A phenylalanine on a β-strand, among hydrophobic and basic neighbours, marks this binding site on the bacterial mRNA interferase HigB. The binder is a 91-residue miniprotein.

Target: MRVISNKALTAFSMVHRDADAPLQAWRKIVETGAFSNYAELKGAFNATDKVGDFYVFDIGGNKYRVISSIHFNRQMLFVRHVFTHKEYDKWKS

Starting binder: NNPPKEMEVEINVEQFFKDPEIKKKYDRAIIRFLVAKNKNGDPIIDVQSVELFPKDGSPPIVLSGDEAKKLFKEIKEDMYFIIDSFLKENQ

Computed backbone of the complex, before any changes:
Amino acid sequence: MRVISNKALTAFSMVHRDADAPLQAWRKIVETGAFSNYAELKGAFNATDKVGDFYVFDIGGNKYRVISSIHFNRQMLFVRHVFTHKEYDKWKS
Amino acid sequence: NNPPKEMEVEINVEQFFKDPEIKKKYDRAIIRFLVAKNKNGDPIIDVQSVELFPKDGSPPIVLSGDEAKKLFKEIKEDMYFIIDSFLKENQ
């Protein structure tokens, strides 16, 4: 599945250095997989939540969230936001 | 309606390009373009450059003009979808 884009992850990791390893590990799993639907995605990422039209990934043992839009028919995942736990709580409220 | 704006998108070469010589040499690309919307809201894209990053760490190669347009044509449908998705997010 194509991640659009790694630049959003690396930009966040410049500010939050301990996010780099878990975000890159997440990206590599997504890029090597071919998830056809939410159920397959949740099989690989069991803590993934669907919030409205977004797919929310738990990264780094609940420290970080990746907010994404996913088009399964195109095998594209758009990184919309990368948040700390605190930023995510503020955004969803 | 809208004035053209500068945008760029980073892509993974292996996942977007079909040309085996491009995929062999490069791992990522930065596509730089001007985008505007027609009156129907459809994006109009004018590619400015394609920056290709060699796998071996050599300095990037920047293609422009006809070379950039030829390379962009190979990935055009995917790029239009990506750009449209970004424009719709900001509505």

All structures and effects here come from a model's assessment of the interface, not from measurement. Each trial is compared with the current lead, initially the starting binder.

## Trial 1

Q: What does Q15→D + F81→E do to the binder?

A: Predicted binding is much weaker, and the variant cannot be placed reliably. In the current lead, loop residue Q15 rests against target R2, while F81 on helix 2 nestles among target H71, R74, M76 and F78. Burying a carboxylate there is probably costly, though either change could be responsible.

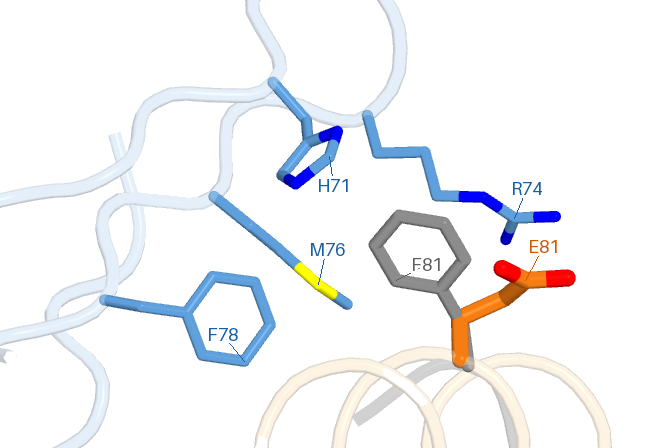
F81→E on the earlier pose beside target H71, R74, M76 and F78, with the old side chain gray, the new orange and target residues blue. Dashes in these pictures mark polar contacts in a single prediction; the text goes by what most predictions agree on, which may be fewer bonds.

## Trial 2

Q: How does Q15→K + D78→E fare?

A: Predicted affinity is lower. K15 still meets target R2, and both it and binder N12 gain hydrogen bonds to target E31. On helix 2, E78 keeps aspartate's salt bridge to target R2 but loses the one to R74, which may outweigh the gains.

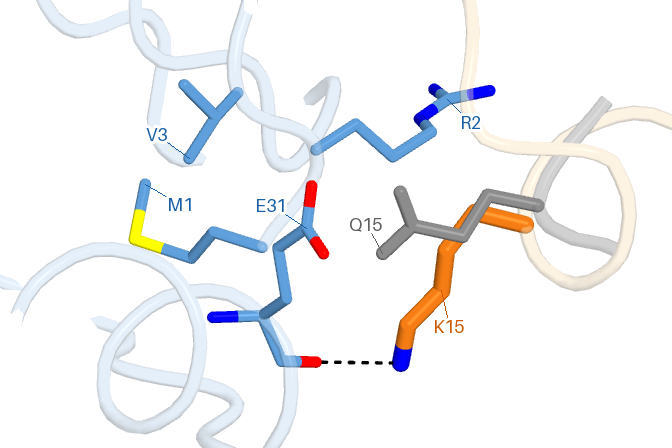
Q15→K with target M1, R2, V3 and E31.

## Trial 3

Q: What follows from E10→S + I82→V?

A: This is a far poorer predicted binder. E10 on strand 1 lies against target K7 and hydrogen-bonds to its backbone, whereas S10 only grazes target S5. V82 on helix 2 retains isoleucine's contacts with target I4, M76 and F78, though it may fill the space less well.

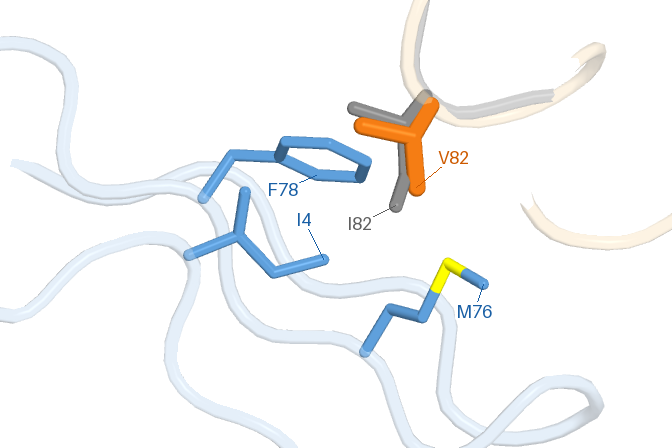
I82→V with target I4, M76 and F78.

## Trial 4

Q: Does E10→H + F81→Y help or hurt?

A: Predicted binding is far weaker, with no dependable arrangement of the complex. Histidine may forfeit E10's hydrogen bond to target K7, while tyrosine brings a hydroxyl into the patch around target M76 and F78. Their effects cannot be separated.

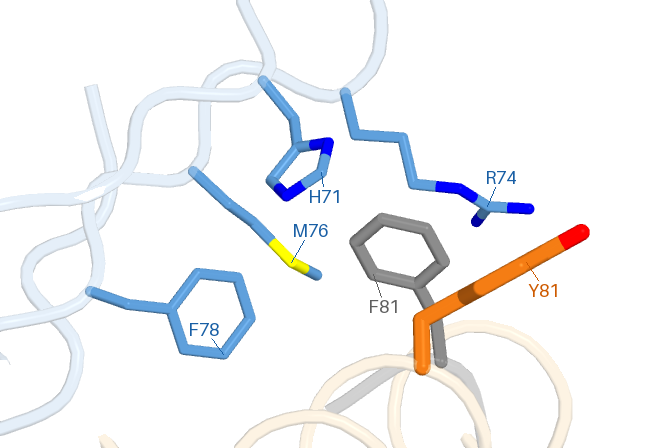
F81→Y on the earlier pose, with target H71, R74, M76 and F78.

## Trial 5

Q: What happens with F16→W + F81→V?

A: Predicted affinity is much lower, and the binder's position is uncertain. Loop residue F16 sits against target R2 and I4, where tryptophan may be too bulky. Valine is hydrophobic but probably too small to replace the F81 ring.

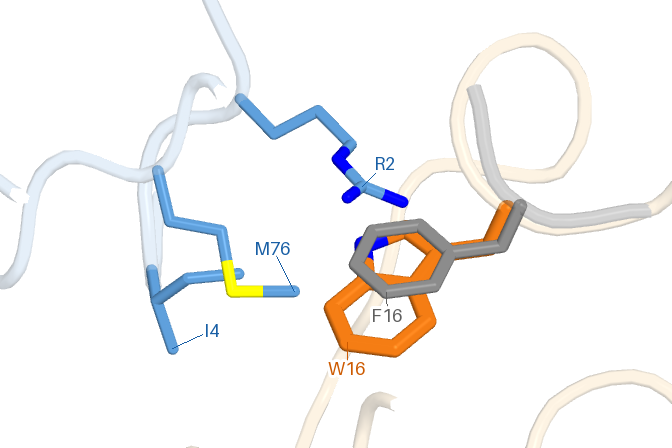
F16→W on the earlier pose, with target R2, I4 and M76.

## Trial 6

Q: What about E10→L + N12→H, both on strand 1?

A: The variant is a much poorer predicted binder, without a trustworthy docked structure. Leucine's side chain cannot reproduce E10's hydrogen bond to target K7. N12 only brushes target E31, although a larger histidine might fit badly there.

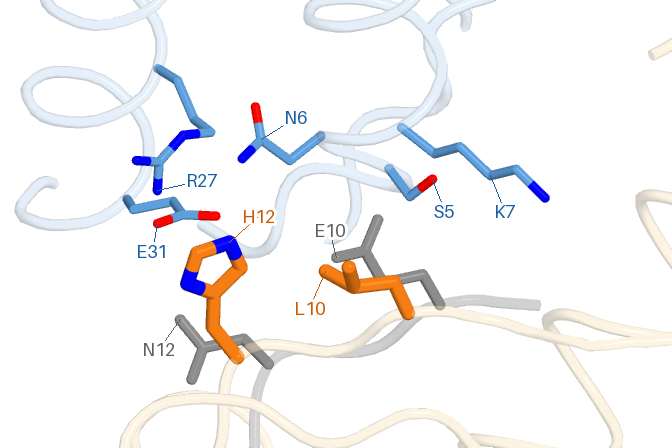
E10→L + N12→H with target S5, N6, K7, R27 and E31.

## Trial 7

Q: How does D78→W + F81→D on helix 2 compare?

A: Predicted binding is much weaker, and no reliable complex emerges. Tryptophan cannot form D78's salt bridges with target R2 and R74, and aspartate puts charge where F81 covers target M76 and F78. Both plausibly mismatch their surroundings.

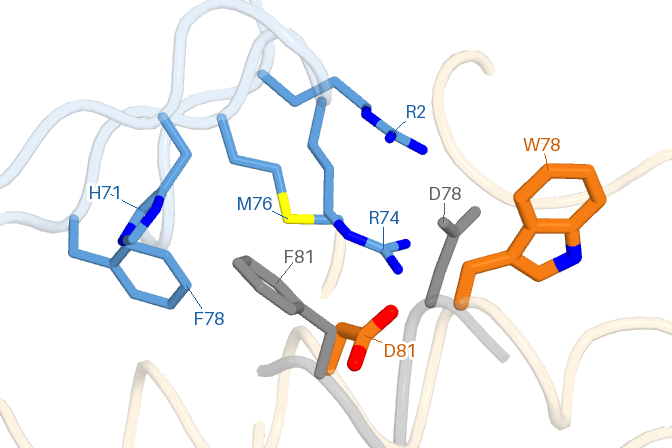
D78→W + F81→D on the earlier pose, with target R2, H71, R74, M76 and F78.

## Trial 8

Q: What is the effect of E10→D + F86→Q?

A: Predicted binding is stronger, and both changes enter the current lead. D10 trades the hydrogen bond to target K7 for backbone hydrogen bonds with target S5 and N6 and a further bond to N6, while still touching K7. The shorter acid may let strand 1 settle closer. Q86 largely gives up phenylalanine's contact with target I4 and F78, suggesting that ring is dispensable. Elsewhere, binder N12 and Q15 gain hydrogen bonds to target E31.

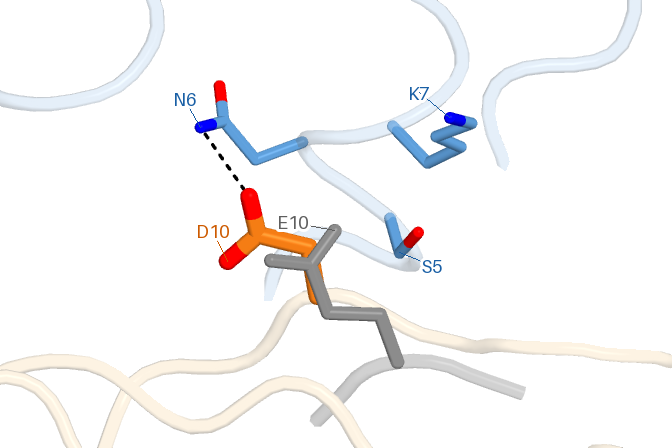
E10→D with target S5, N6 and K7.

## Trial 9

Q: What does D10→N + Q15→V do?

A: Predicted affinity is far lower, with no convincing placement. Asparagine keeps D10's shape but removes its charge near target K7. Valine's side chain cannot make Q15's hydrogen bonds to the backbone of target M1 and E31, and its branching may strain the loop. Either change could matter.

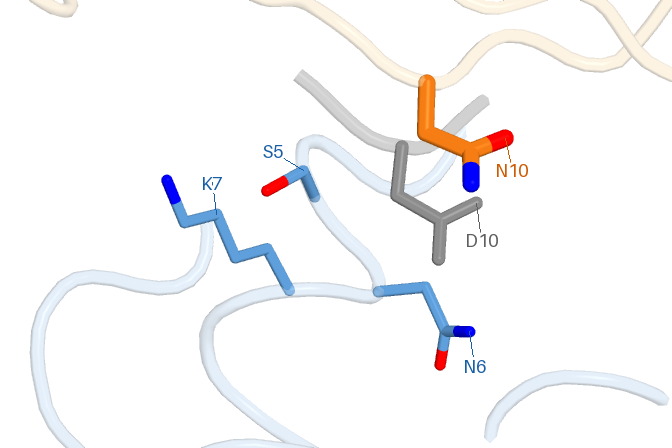
D10→N with target S5, N6 and K7.

## Trial 10

Q: How does F16→E + S85→D fare?

A: It is a far poorer predicted binder whose docking is unresolved. Glutamate replaces the ring lying against target R2 and I4. S85 on helix 2 touches target F78 and hydrogen-bonds to R80. Although each new acid has an arginine nearby, the neighbouring hydrophobic surface probably disfavors charge.

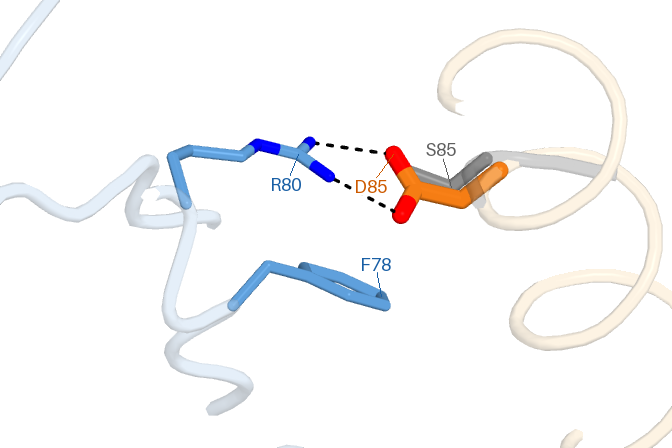
S85→D with target F78 and R80.

## Trial 11

Q: Does Q15→L + E89→F help or hurt?

A: Predicted affinity is higher, so both changes join the current lead. L15 loses glutamine's hydrogen bonds but stays against target R2 and E31. On helix 2, F89 gives up a salt bridge with target R80 and instead lies against F54, R80 and H81 of the target. Added nonpolar contact may more than repay the lost polar bonds, though neither change is tested alone.

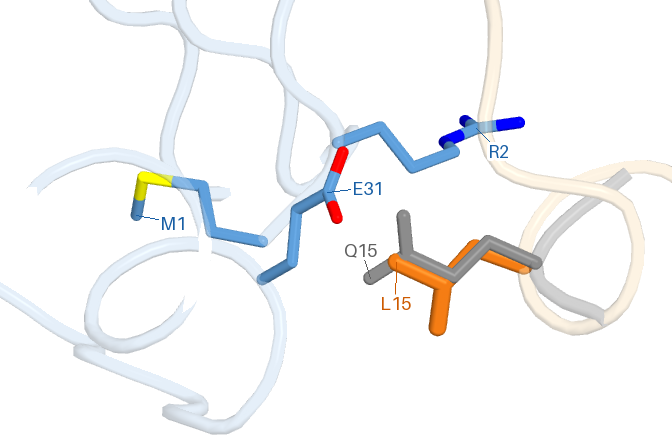
Q15→L with target M1, R2 and E31.

## Trial 12

Q: What follows from V9→D + F81→Y?

A: Predicted binding is weaker. Position 9 on strand 1 only skims target S5 either way. Y81 keeps the ring's contacts and adds a hydrogen bond to target H71, while binder E77 and D78 gain salt bridges to target R74. However, D10 loses its backbone bonds with target S5 and N6 and its contact with K7, which may cost more.

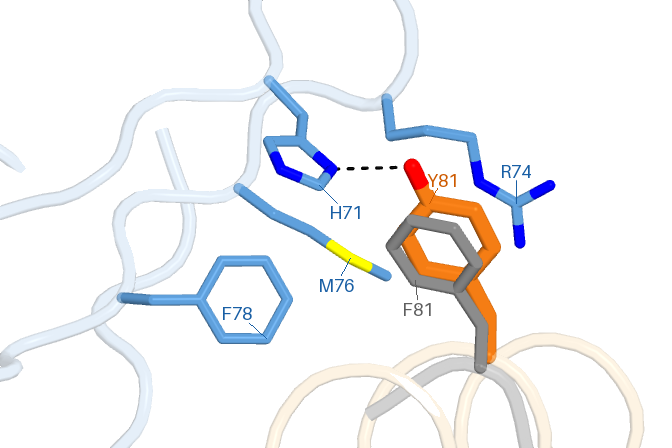
F81→Y with target H71, R74, M76 and F78.

## Trial 13

Q: What happens with D78→R + Q86→D?

A: Predicted affinity is much lower. D78's salt bridge with target R2 gives way to two positive charges side by side, probably repelling each other. Q86 hydrogen-bonds to target R80 in the current lead, but the shorter D86 hardly reaches it. Binder R28 also loses its salt bridge to target E31.

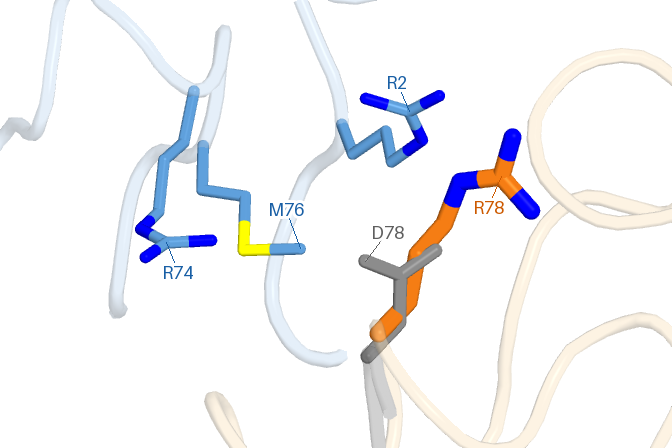
D78→R with target R2, R74 and M76.

## Trial 14

Q: How does N12→H + L15→D compare?

A: The result is a much poorer predicted binder. H12 loses asparagine's hydrogen bond to target E31 and finds no stable partner. D15 still touches target R2 but brings negative charge near E31, a likely penalty. Binder D10's backbone bonds with target S5 and N6 also disappear.

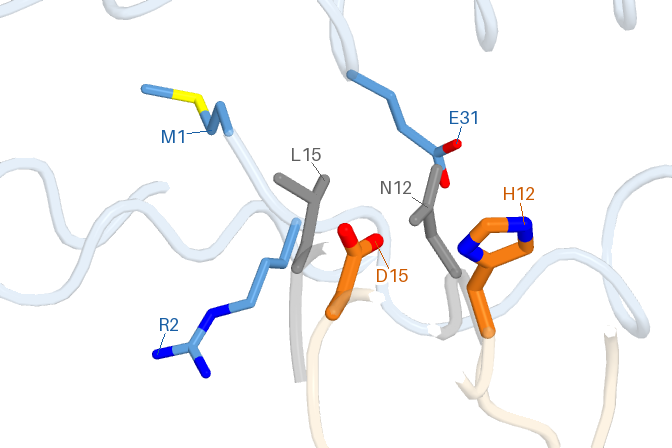
N12→H + L15→D with target M1, R2 and E31.

## Trial 15

Q: What is the effect of R28→Q + I82→R?

A: Predicted binding is far weaker, leaving the binder without a settled position. On strand 2, glutamine removes a positive charge near target R27 but also sacrifices the salt bridge to target E31. Arginine at 82 probably fits poorly among the target's hydrophobic I4, M76 and F78.

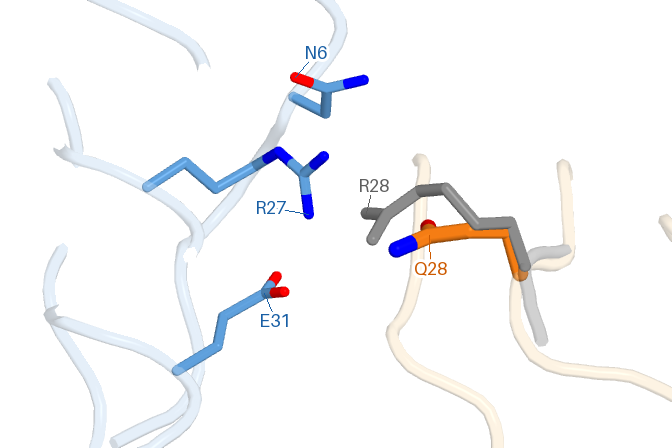
R28→Q on the earlier pose, with target N6, R27 and E31.

## Trial 16

Q: What about E8→K + L15→K?

A: Predicted affinity is far lower, and the modelled complex is unreliable. E8 on strand 1 forms a salt bridge with target K7, so lysine likely turns attraction into repulsion. K15 would add positive charge beside target R2, though E31 is also close.

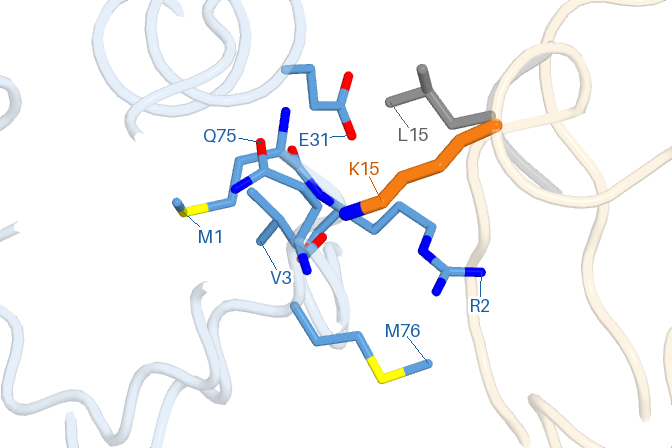
L15→K on the earlier pose, with target M1, R2, V3, E31, Q75 and M76.

## What HigB wants from a binder

The best design comes from trial 11 and carries E10→D + Q15→L + F86→Q + E89→F. Its predicted binding is far stronger than the starting binder's, with a confidently modelled interface.

Final binder: NNPPKEMEVDINVELFFKDPEIKKKYDRAIIRFLVAKNKNGDPIIDVQSVELFPKDGSPPIVLSGDEAKKLFKEIKEDMYFIIDSQLKFNQ

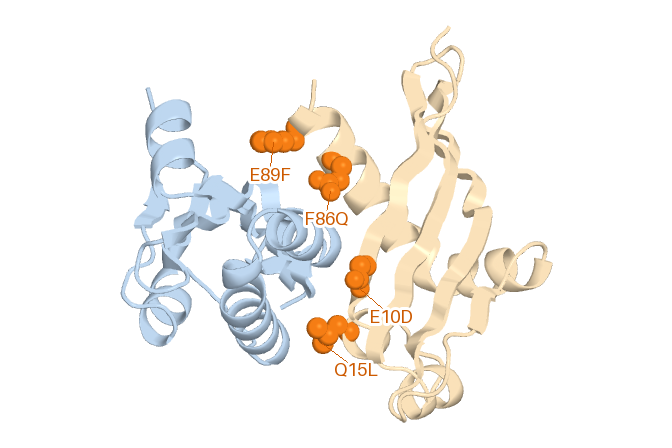
The final complex, with the target pale blue, the binder pale orange and side chains that differ from the start as orange spheres.

The predictions favor a hydrophobic centre, with binder F16, F81 and I82 covering target I4, M76 and F78, and a small S85 alongside. Nonpolar L15 and aromatic F89 extend the contact outward.

Around that centre, they favor matched polar partners: binder E8 with target K7, D78 with target R2, N12 and R28 with target E31, and Q86 with target R80. A short acid at binder position 10, with backbone bonds to target S5 and N6, appears particularly suitable.

Because the changes come in pairs, single-position preferences remain inferences. The predictions disfavor charge in the hydrophobic centre, basic residues at binder positions 8 and 78, either charge at 15, and new contacts gained at the expense of D10's backbone bonds.